The starting design is an 86-residue helical minibinder directed at subunit D of a bacterial 1,2-phenylacetyl-CoA epoxidase.

Target sequence: MAADQEALVSALKTVKDPELNVNVVDLGLVYSIQSREDEVDVEMTLTSPACPVGPEMLRSAVTALEKVEGVSKANVRLVMSPPWSPDRMSDDARDELGYF

Starting design: SNERRRRARQIRADYRRDLRRAFKRLLRIDSERELRREIERMRREAARRIARHFAAGEISEMMVMLMAWMFERMAEKVMEEWRRGR

Here is the predicted structure of the unmutated complex.
């Protein structure tokens, strides 16, 4: 049974940027989530390809996605376009970080 | 490390507090031209402060972008509030 998009988003919300302590979905780091039967393809970004926590965050995303019912394999790849900016953050993330 | 993360969070908190106080004082300015000049002076000071923390390795590129973005959002809010109070 194909994985539910809401379940995939919830799984990714368990993955946090360690400096900001905010999940990757609310930070706007997840650019796409596509399900194909029992496989999931996710595109994520980082502020720099040399980000030292990048590999660990990508690995954590794979692990979290593969715990979702109906997912046998998750493919998470790093994309650098479009560049990330704070405008991609959710309203919840902006409130938590104290912008307004 | 936990210490670096704690330091970065403190830098962000102090920066936010300092900006709020400084922008609140700008509401007392009578002239829009002078207000814009003061905001530009503050922008240059904020950029230098952010650059120092980044050069010292205390904040990440993401935090640099976040702090610069915070400045612009607060500046927009202060301009709106200033105009509303005229």
């Amino acid at each position: 049974m194909a994985a539910d998009q809401e379940a995939l988003v919830s799984a990714l919300k368990t993955v946090k940027d360690p400096e900001l302590n905010v999940n990757v979905v609310d930070l706007g780091l997840v650019y796409s989530i596509q399900s194909r039967e029992d496989e999931v393809d996710v595109e994520m970004t980082l502020t720099s390809p040399a980000c030292p926590v990048g590999p660990e965050m990508l690995r954590s995303a794979v692990t979290a996605l593969e715990k979702v019912e109906g997912v046998s394999k998750a493919n998470v790849r790093l994309v650098m376009s479009p560049p990330w900016s704070p405008d991609r953050m959710s309203d919840d993330a902006r409130d938590e970080l104290g912008y307004f | 490390s936990n210490e670096r993360r704690r330091r970065a969070r403190q830098i962000r908190a102090d920066y936010r507090r300092d900006l709020r106080r400084a922008f609140k004082r700008l509401l007392r300015i009578d002239s829009e031209r002078e207000l814009r000049r003061e905001i530009e002076r503050m922008r240059r000071e904020a950029a230098r402060r952010i650059a120092r923390h980044f050069a010292a390795g205390e904040i990440s590129e993401m935090m640099v972008m976040l702090m610069a973005w915070m400045f612009e959002r607060m500046a927009e809010k202060v301009m709106e509030e200033w105009r509303r109070g005229r």

Binder helix 3 supplies most of the nonpolar contact, with M62, M63, M65, L66 and W69 covering a target surface that includes L20, W84, P86 and L97. Binder S60, in the preceding loop, hydrogen bonds to target E19, while helix 1 rests against target P18, E19 and G98.

All structures and binding outcomes here are computed predictions, with no measurements behind them. Each mutant carries substitutions in the binder and is compared with the parent, the best design so far.

## Mutant 1: R5P+A8E

In helix 1, R5 lies against target P18 and E19, and A8 also touches E19. Predicted binding is reduced, and the mutant has no reliable placement on the target. Proline may disturb the helix and glutamate may repel target E19, but their effects cannot be separated.

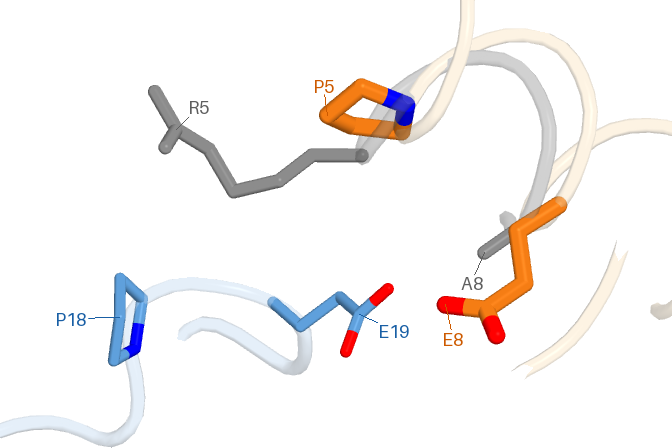
R5P+A8E is shown near target P18 and E19, with old side chains gray, new ones orange and target residues blue. Here and below, any dashes link polar atoms that lie close in one sampled model; only those that persist from model to model count as bonds in the text.

## Mutant 2: L66M

L66, in helix 3, contacts target L97. Methionine comes out behind in the prediction, leaving the bound arrangement uncertain. A longer, more flexible side chain may fit this spot poorly even though it is still hydrophobic.

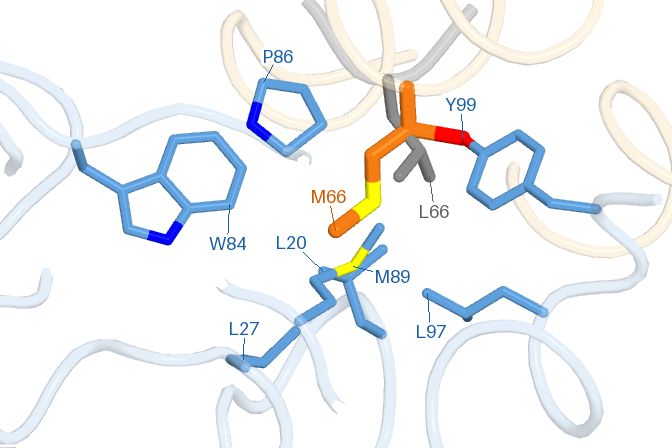
L66M is shown among target residues including L20, M89 and L97.

## Mutant 3: R20L

R20, in helix 1, only grazes target F100. Predicted binding is unchanged, so the parent stays. Leucine makes no consistent target contact, although binder K77 now meets F100. The arginine apparently contributes little in this parent.

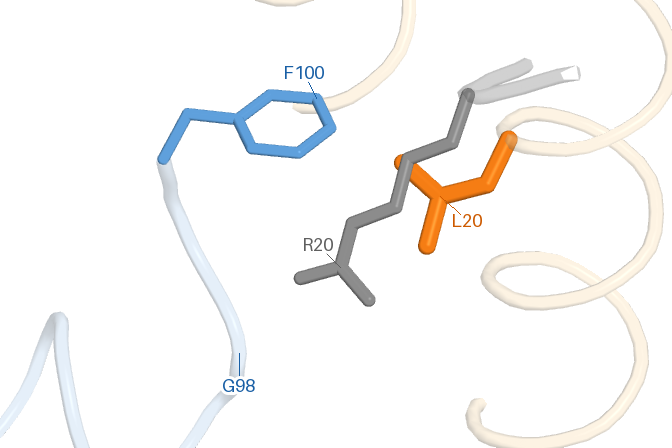
R20L is shown beside target G98 and F100.

## Mutant 4: A8S+E61M

A8 sits against target E19, while E61 in helix 3 brushes target T47 and S48. The pair is predicted to be damaging, and no dependable complex emerges. Both mutants that replace A8 have fallen behind, which could reflect a preference for alanine, but each carries a second substitution.

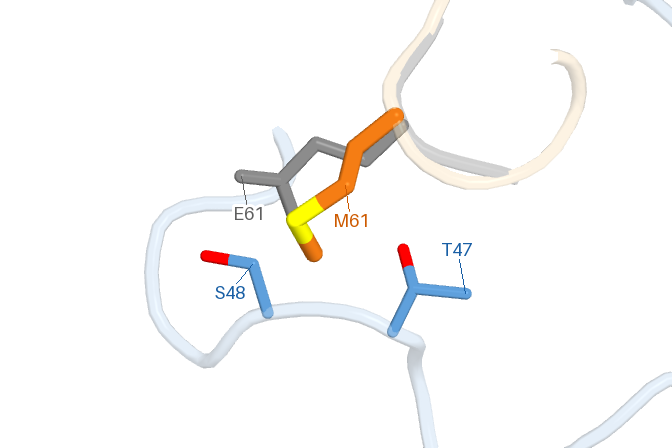
E61M is shown near target T47 and S48, with the mutant laid onto the parent's pose.

## Mutant 5: R73V

R73, in helix 3, has no persistent contact with the target. Valine is predicted to diminish binding, and the binder's placement becomes uncertain. The contacts do not explain this result.

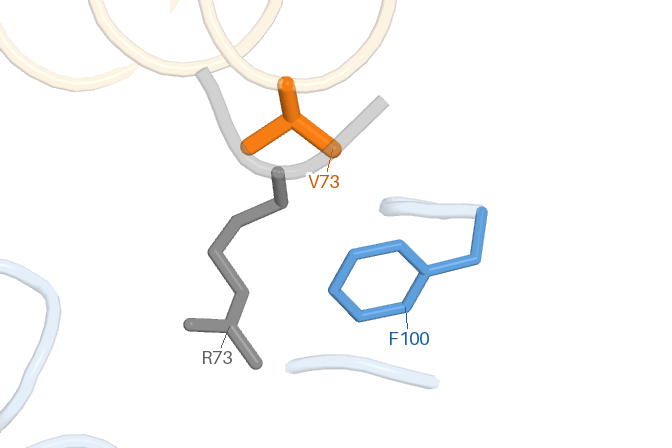
R73V is shown with target F100.

## Mutant 6: R9L+M63Q

R9 in helix 1 lightly touches target E19, and M63 in helix 3 rests on target E19 and L20. The mutant comes out behind in the prediction, without a well-defined binding mode. A polar glutamine may be a poor partner for target L20, though R9L could also contribute.

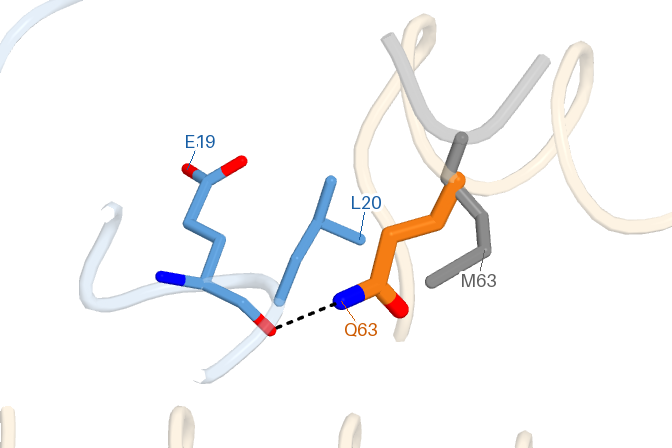
M63Q is shown next to target E19 and L20.

## Mutant 7: L66V

This substitution shortens the leucine that contacts target L97. Predicted binding is greatly improved, and the mutant becomes the parent. V66 now sits against target L20, binder W69 gains contacts with target L97 and G98, and binder E61 settles onto target T47. The compact valine probably lets helix 3 seat more closely than either leucine or methionine allows, so a smaller residue can help its neighbours make contact.

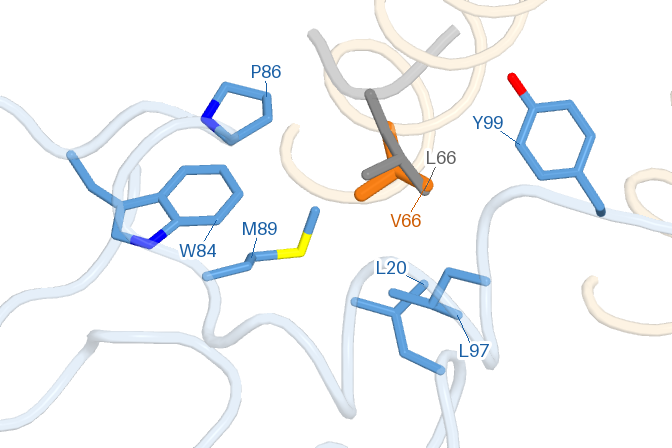
L66V is shown with target L20, W84, M89 and L97 among its neighbours.

## Mutant 8: R73Y

In the new parent, R73 forms a salt bridge with target D95. Tyrosine is predicted to be tolerated, but is not carried forward. It lies against target G98, and this packing may offset the lost charge pair.

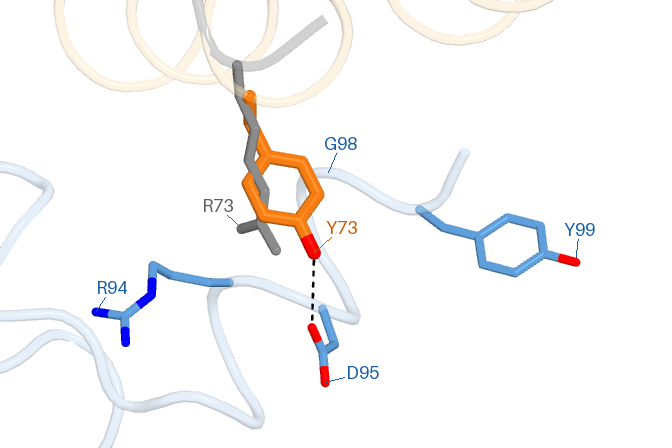
R73Y is shown near target R94, D95, G98 and Y99.

## Mutant 9: R4M+R20K

In helix 1, R4 makes a salt bridge with target E19 and R20 leans on target F100. Predicted binding is unchanged, and the parent is kept. M4 has no lasting target contact, K20 still meets F100, and a salt bridge from binder R5 to target E56 disappears. These charge pairs seem to add little, perhaps because water competes for them.

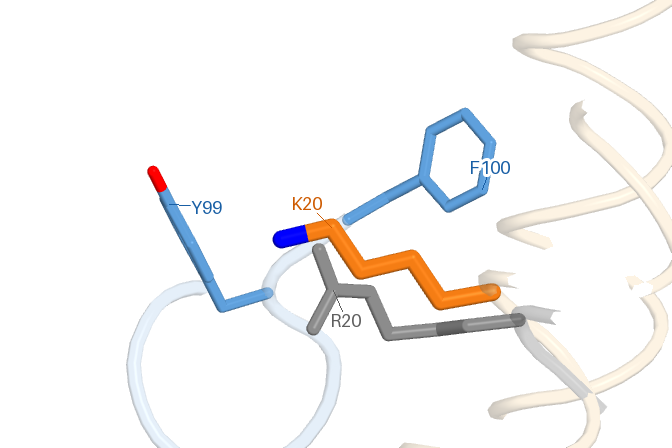
R20K is shown beside target Y99 and F100.

## Mutant 10: E58Q

E58, in a binder loop, makes only glancing contact with target E19. Removing its charge leaves the mutant level in the prediction, so it is set aside. Glutamine touches E19 just as lightly, and binder R73 moves near the similarly charged target R94. Position 58 is probably too peripheral to matter much.

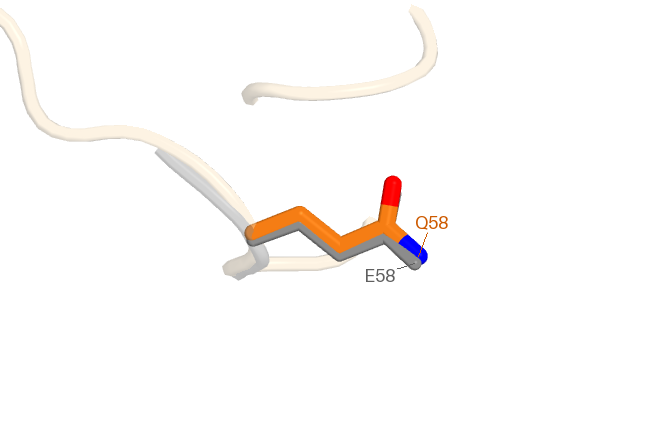
E58Q is shown with no target residue close enough to be drawn.

## Mutant 11: E61T+M65I

In helix 3, E61 contacts target T47, and M65 covers target W84 and P86. Together the substitutions are predicted to diminish binding. Both new residues keep those contacts, and I65 adds target T47. Binder M62 gains contact with target L27 and a backbone hydrogen bond to T47, while binder R73 approaches the positive target R94. The contacts offer no clear explanation, though two β-branched residues may make this stretch of helix less stable.

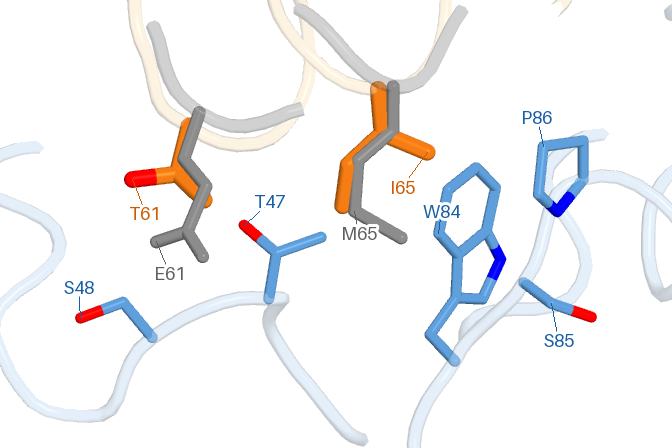
E61T+M65I is shown against target T47, S48, W84, S85 and P86.

## Mutant 12: R16V

R16, in helix 1, lies on target Y99 and hydrogen bonds to its backbone. Valine is predicted to be tolerated, and the parent stands. V16 contacts target F100, binder M70 gains target L97 and F100, and binder R73 loses its salt bridge to target D95. New nonpolar packing may roughly balance the lost polar interactions.

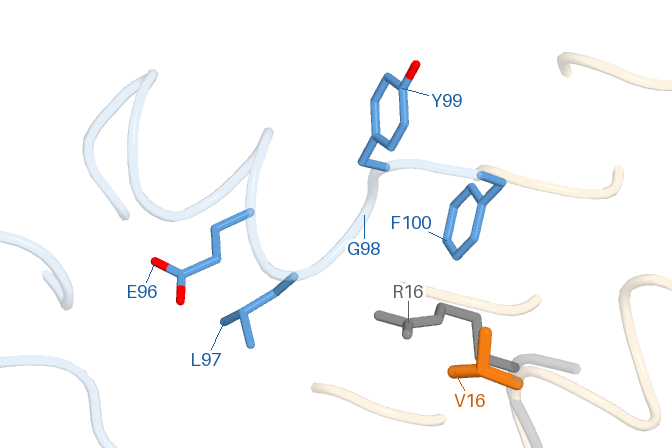
R16V is shown alongside the target stretch from E96 to F100.

## Mutant 13: V66L+K77L

V66 rests on target L20, while K77, further along helix 3, skims target Y99. Predicted binding is sharply reduced. L66 returns to target L97, and L77 only brushes target F100. Binder M65 gains target T47, but binder W69 loses L97 and binder R73 loses its bridge to target D95. Undoing L66V is the likely cause, although K77L is not tested alone.

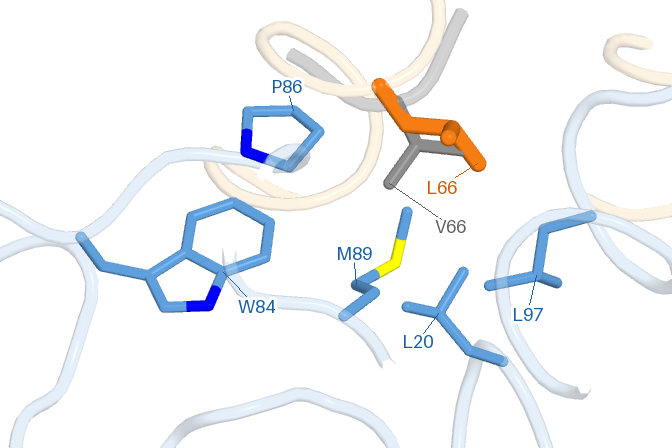
V66L is shown among target L20, W84, P86, M89 and L97.

## Mutant 14: M63R

M63 nestles against target E19 and L20. Arginine is predicted to be severely damaging, and no convincing bound structure results. Although it could in principle pair with E19, its charge probably suits the nonpolar L20 poorly. The earlier mutant containing M63Q fits the same reading.

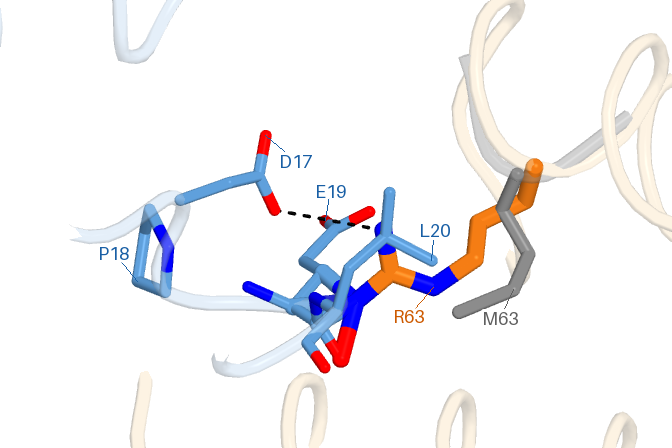
M63R is shown beside target D17, P18, E19 and L20.

## Mutant 15: W69D

W69, in helix 3, spreads across target P86, M89, R94, L97 and G98. Aspartate is predicted to boost binding greatly, and the parent now carries L66V+W69D. D69 touches target P86 and Y99 and hydrogen bonds to Y99, despite lying near the negative target D87. Binder R9 gains a hydrogen bond to the backbone of target E19, and binder R12 both contacts target L97 and bonds to its backbone. Salt bridges from binder R5 and R73 to target E56 and D95, respectively, are lost.

Removing the bulky ring plausibly makes room for the end of the target chain, especially Y99, to settle against the binder. A residue with extensive contacts can still stand in the way of a better fit.

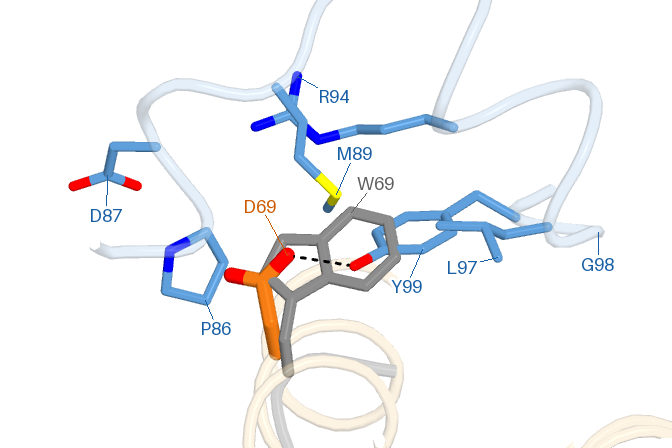
W69D is shown with target residues including P86, D87, R94 and Y99.

## Mutant 16: V66W+R73D

V66 now contacts target L20, M89 and L97, and its backbone hydrogen bonds to target Y99. R73 forms a salt bridge with target D87 and lies against target Y99 and the like-charged R94. The mutant comes out far behind in the prediction, with no reliable docking. Tryptophan probably overfills the space that suits valine, and aspartate may repel D87. Either or both could be responsible.

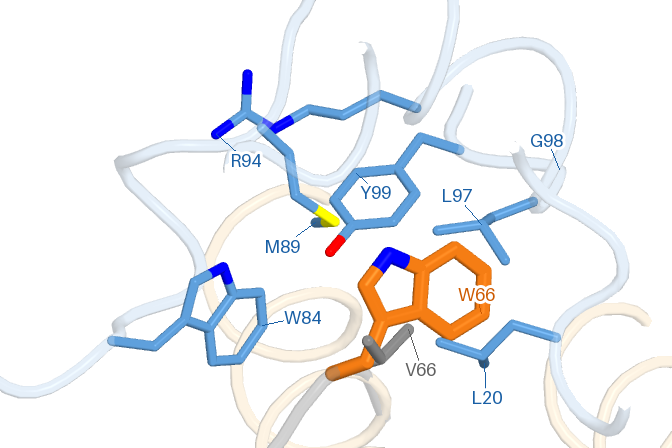
V66W is shown near target L20, M89, L97 and Y99, with the mutant laid onto the parent's pose.

## Mutant 17: K77I

K77 lies along target F100 and hydrogen bonds to its backbone. Predicted binding is unchanged, so the parent keeps lysine. Isoleucine retains the packing without the hydrogen bond, and binder R5 regains its salt bridge to target E56. The bond to F100 appears dispensable here.

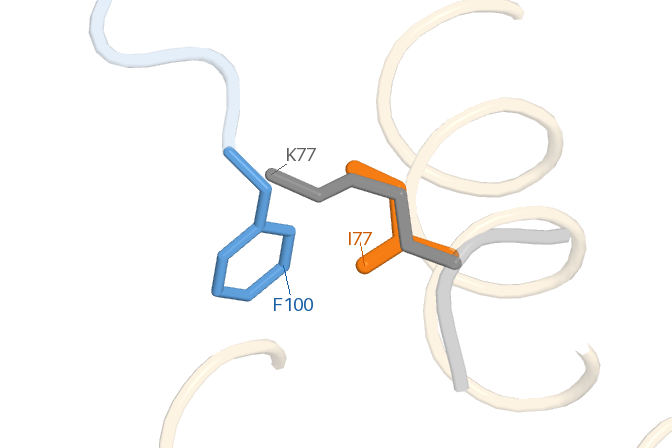
K77I is shown next to target F100.

## Mutant 18: R5Y+R16A

R5 contacts target P18 and E19, while R16 touches target G98 and hydrogen bonds to its backbone. The pair is predicted to be advantageous, and both substitutions are kept. Y5 holds the old contacts and reaches target V53, whereas A16 scarcely meets G98. Binder R20 now hydrogen bonds to the backbones of target G98 and Y99. Binder R9 trades its hydrogen bond to target E19 for packing, and binder V66 loses target L97. The aromatic ring may add useful nonpolar contact, and alanine may clear a path for R20, but neither substitution can be credited alone.

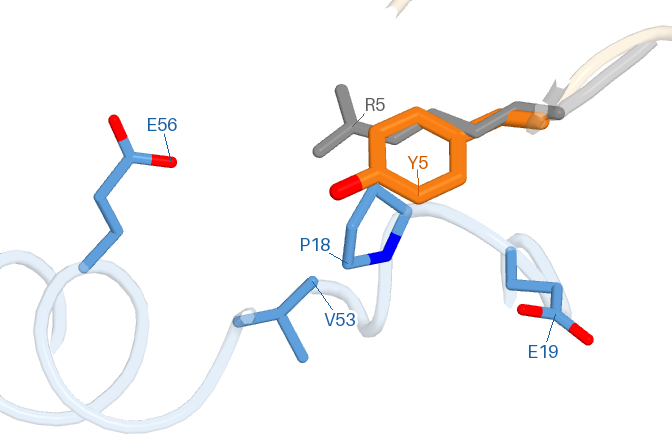
R5Y is shown near target P18, E19, V53 and E56.

## The resulting design

The best design in the series carries R5Y+R16A+L66V+W69D. Its predicted binding is far better than that of the starting design, and its interface is modelled with confidence.

Final sequence: SNERYRRARQIRADYARDLRRAFKRLLRIDSERELRREIERMRREAARRIARHFAAGEISEMMVMVMADMFERMAEKVMEEWRRGR

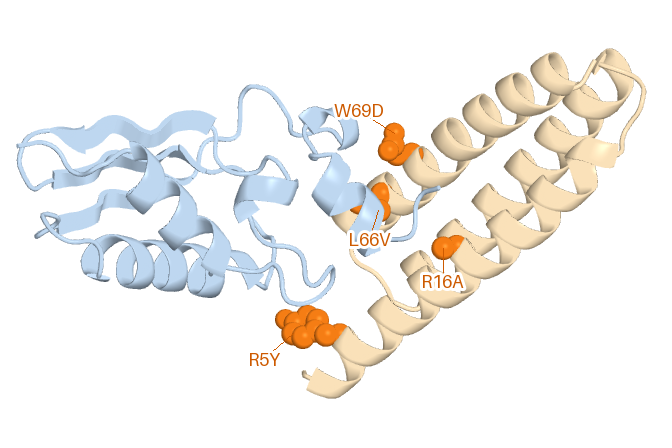
The whole final complex is shown with the target pale blue, the binder pale orange and side chains that differ from the start as orange spheres.

## What this target wants from a binder

The predictions favor a hydrophobic centre on helix 3. Binder M62, M63 and M65 cover target L20, L27, L29, W84 and P86, and position 66 does best with a compact valine. At position 69, aspartate is strongly favored over tryptophan, apparently because it accommodates target Y99 and hydrogen bonds to it. Binder F23, M70, M74 and V78 provide nonpolar surface for target Y99 and F100, though these positions are not varied.

Around this centre, binder S60 hydrogen bonds to target E19, binder R9, R12 and R20 bond to the target backbone, and binder R73 pairs with target D87. Tyrosine at binder position 5 and alanine at 16 are favored as a pair. Positions 4, 20, 58 and 77 accept some substitutions in the parents where they are tried, without predicted gain.

The predictions argue most clearly against side chains larger than valine at binder position 66 and against arginine, and possibly other polar residues, at 63. R73V is disfavored in the starting design. Proline at 5, replacements for A8, aspartate at 73 and β-branched residues at 61 and 65 also deserve caution, although that evidence comes only from paired substitutions.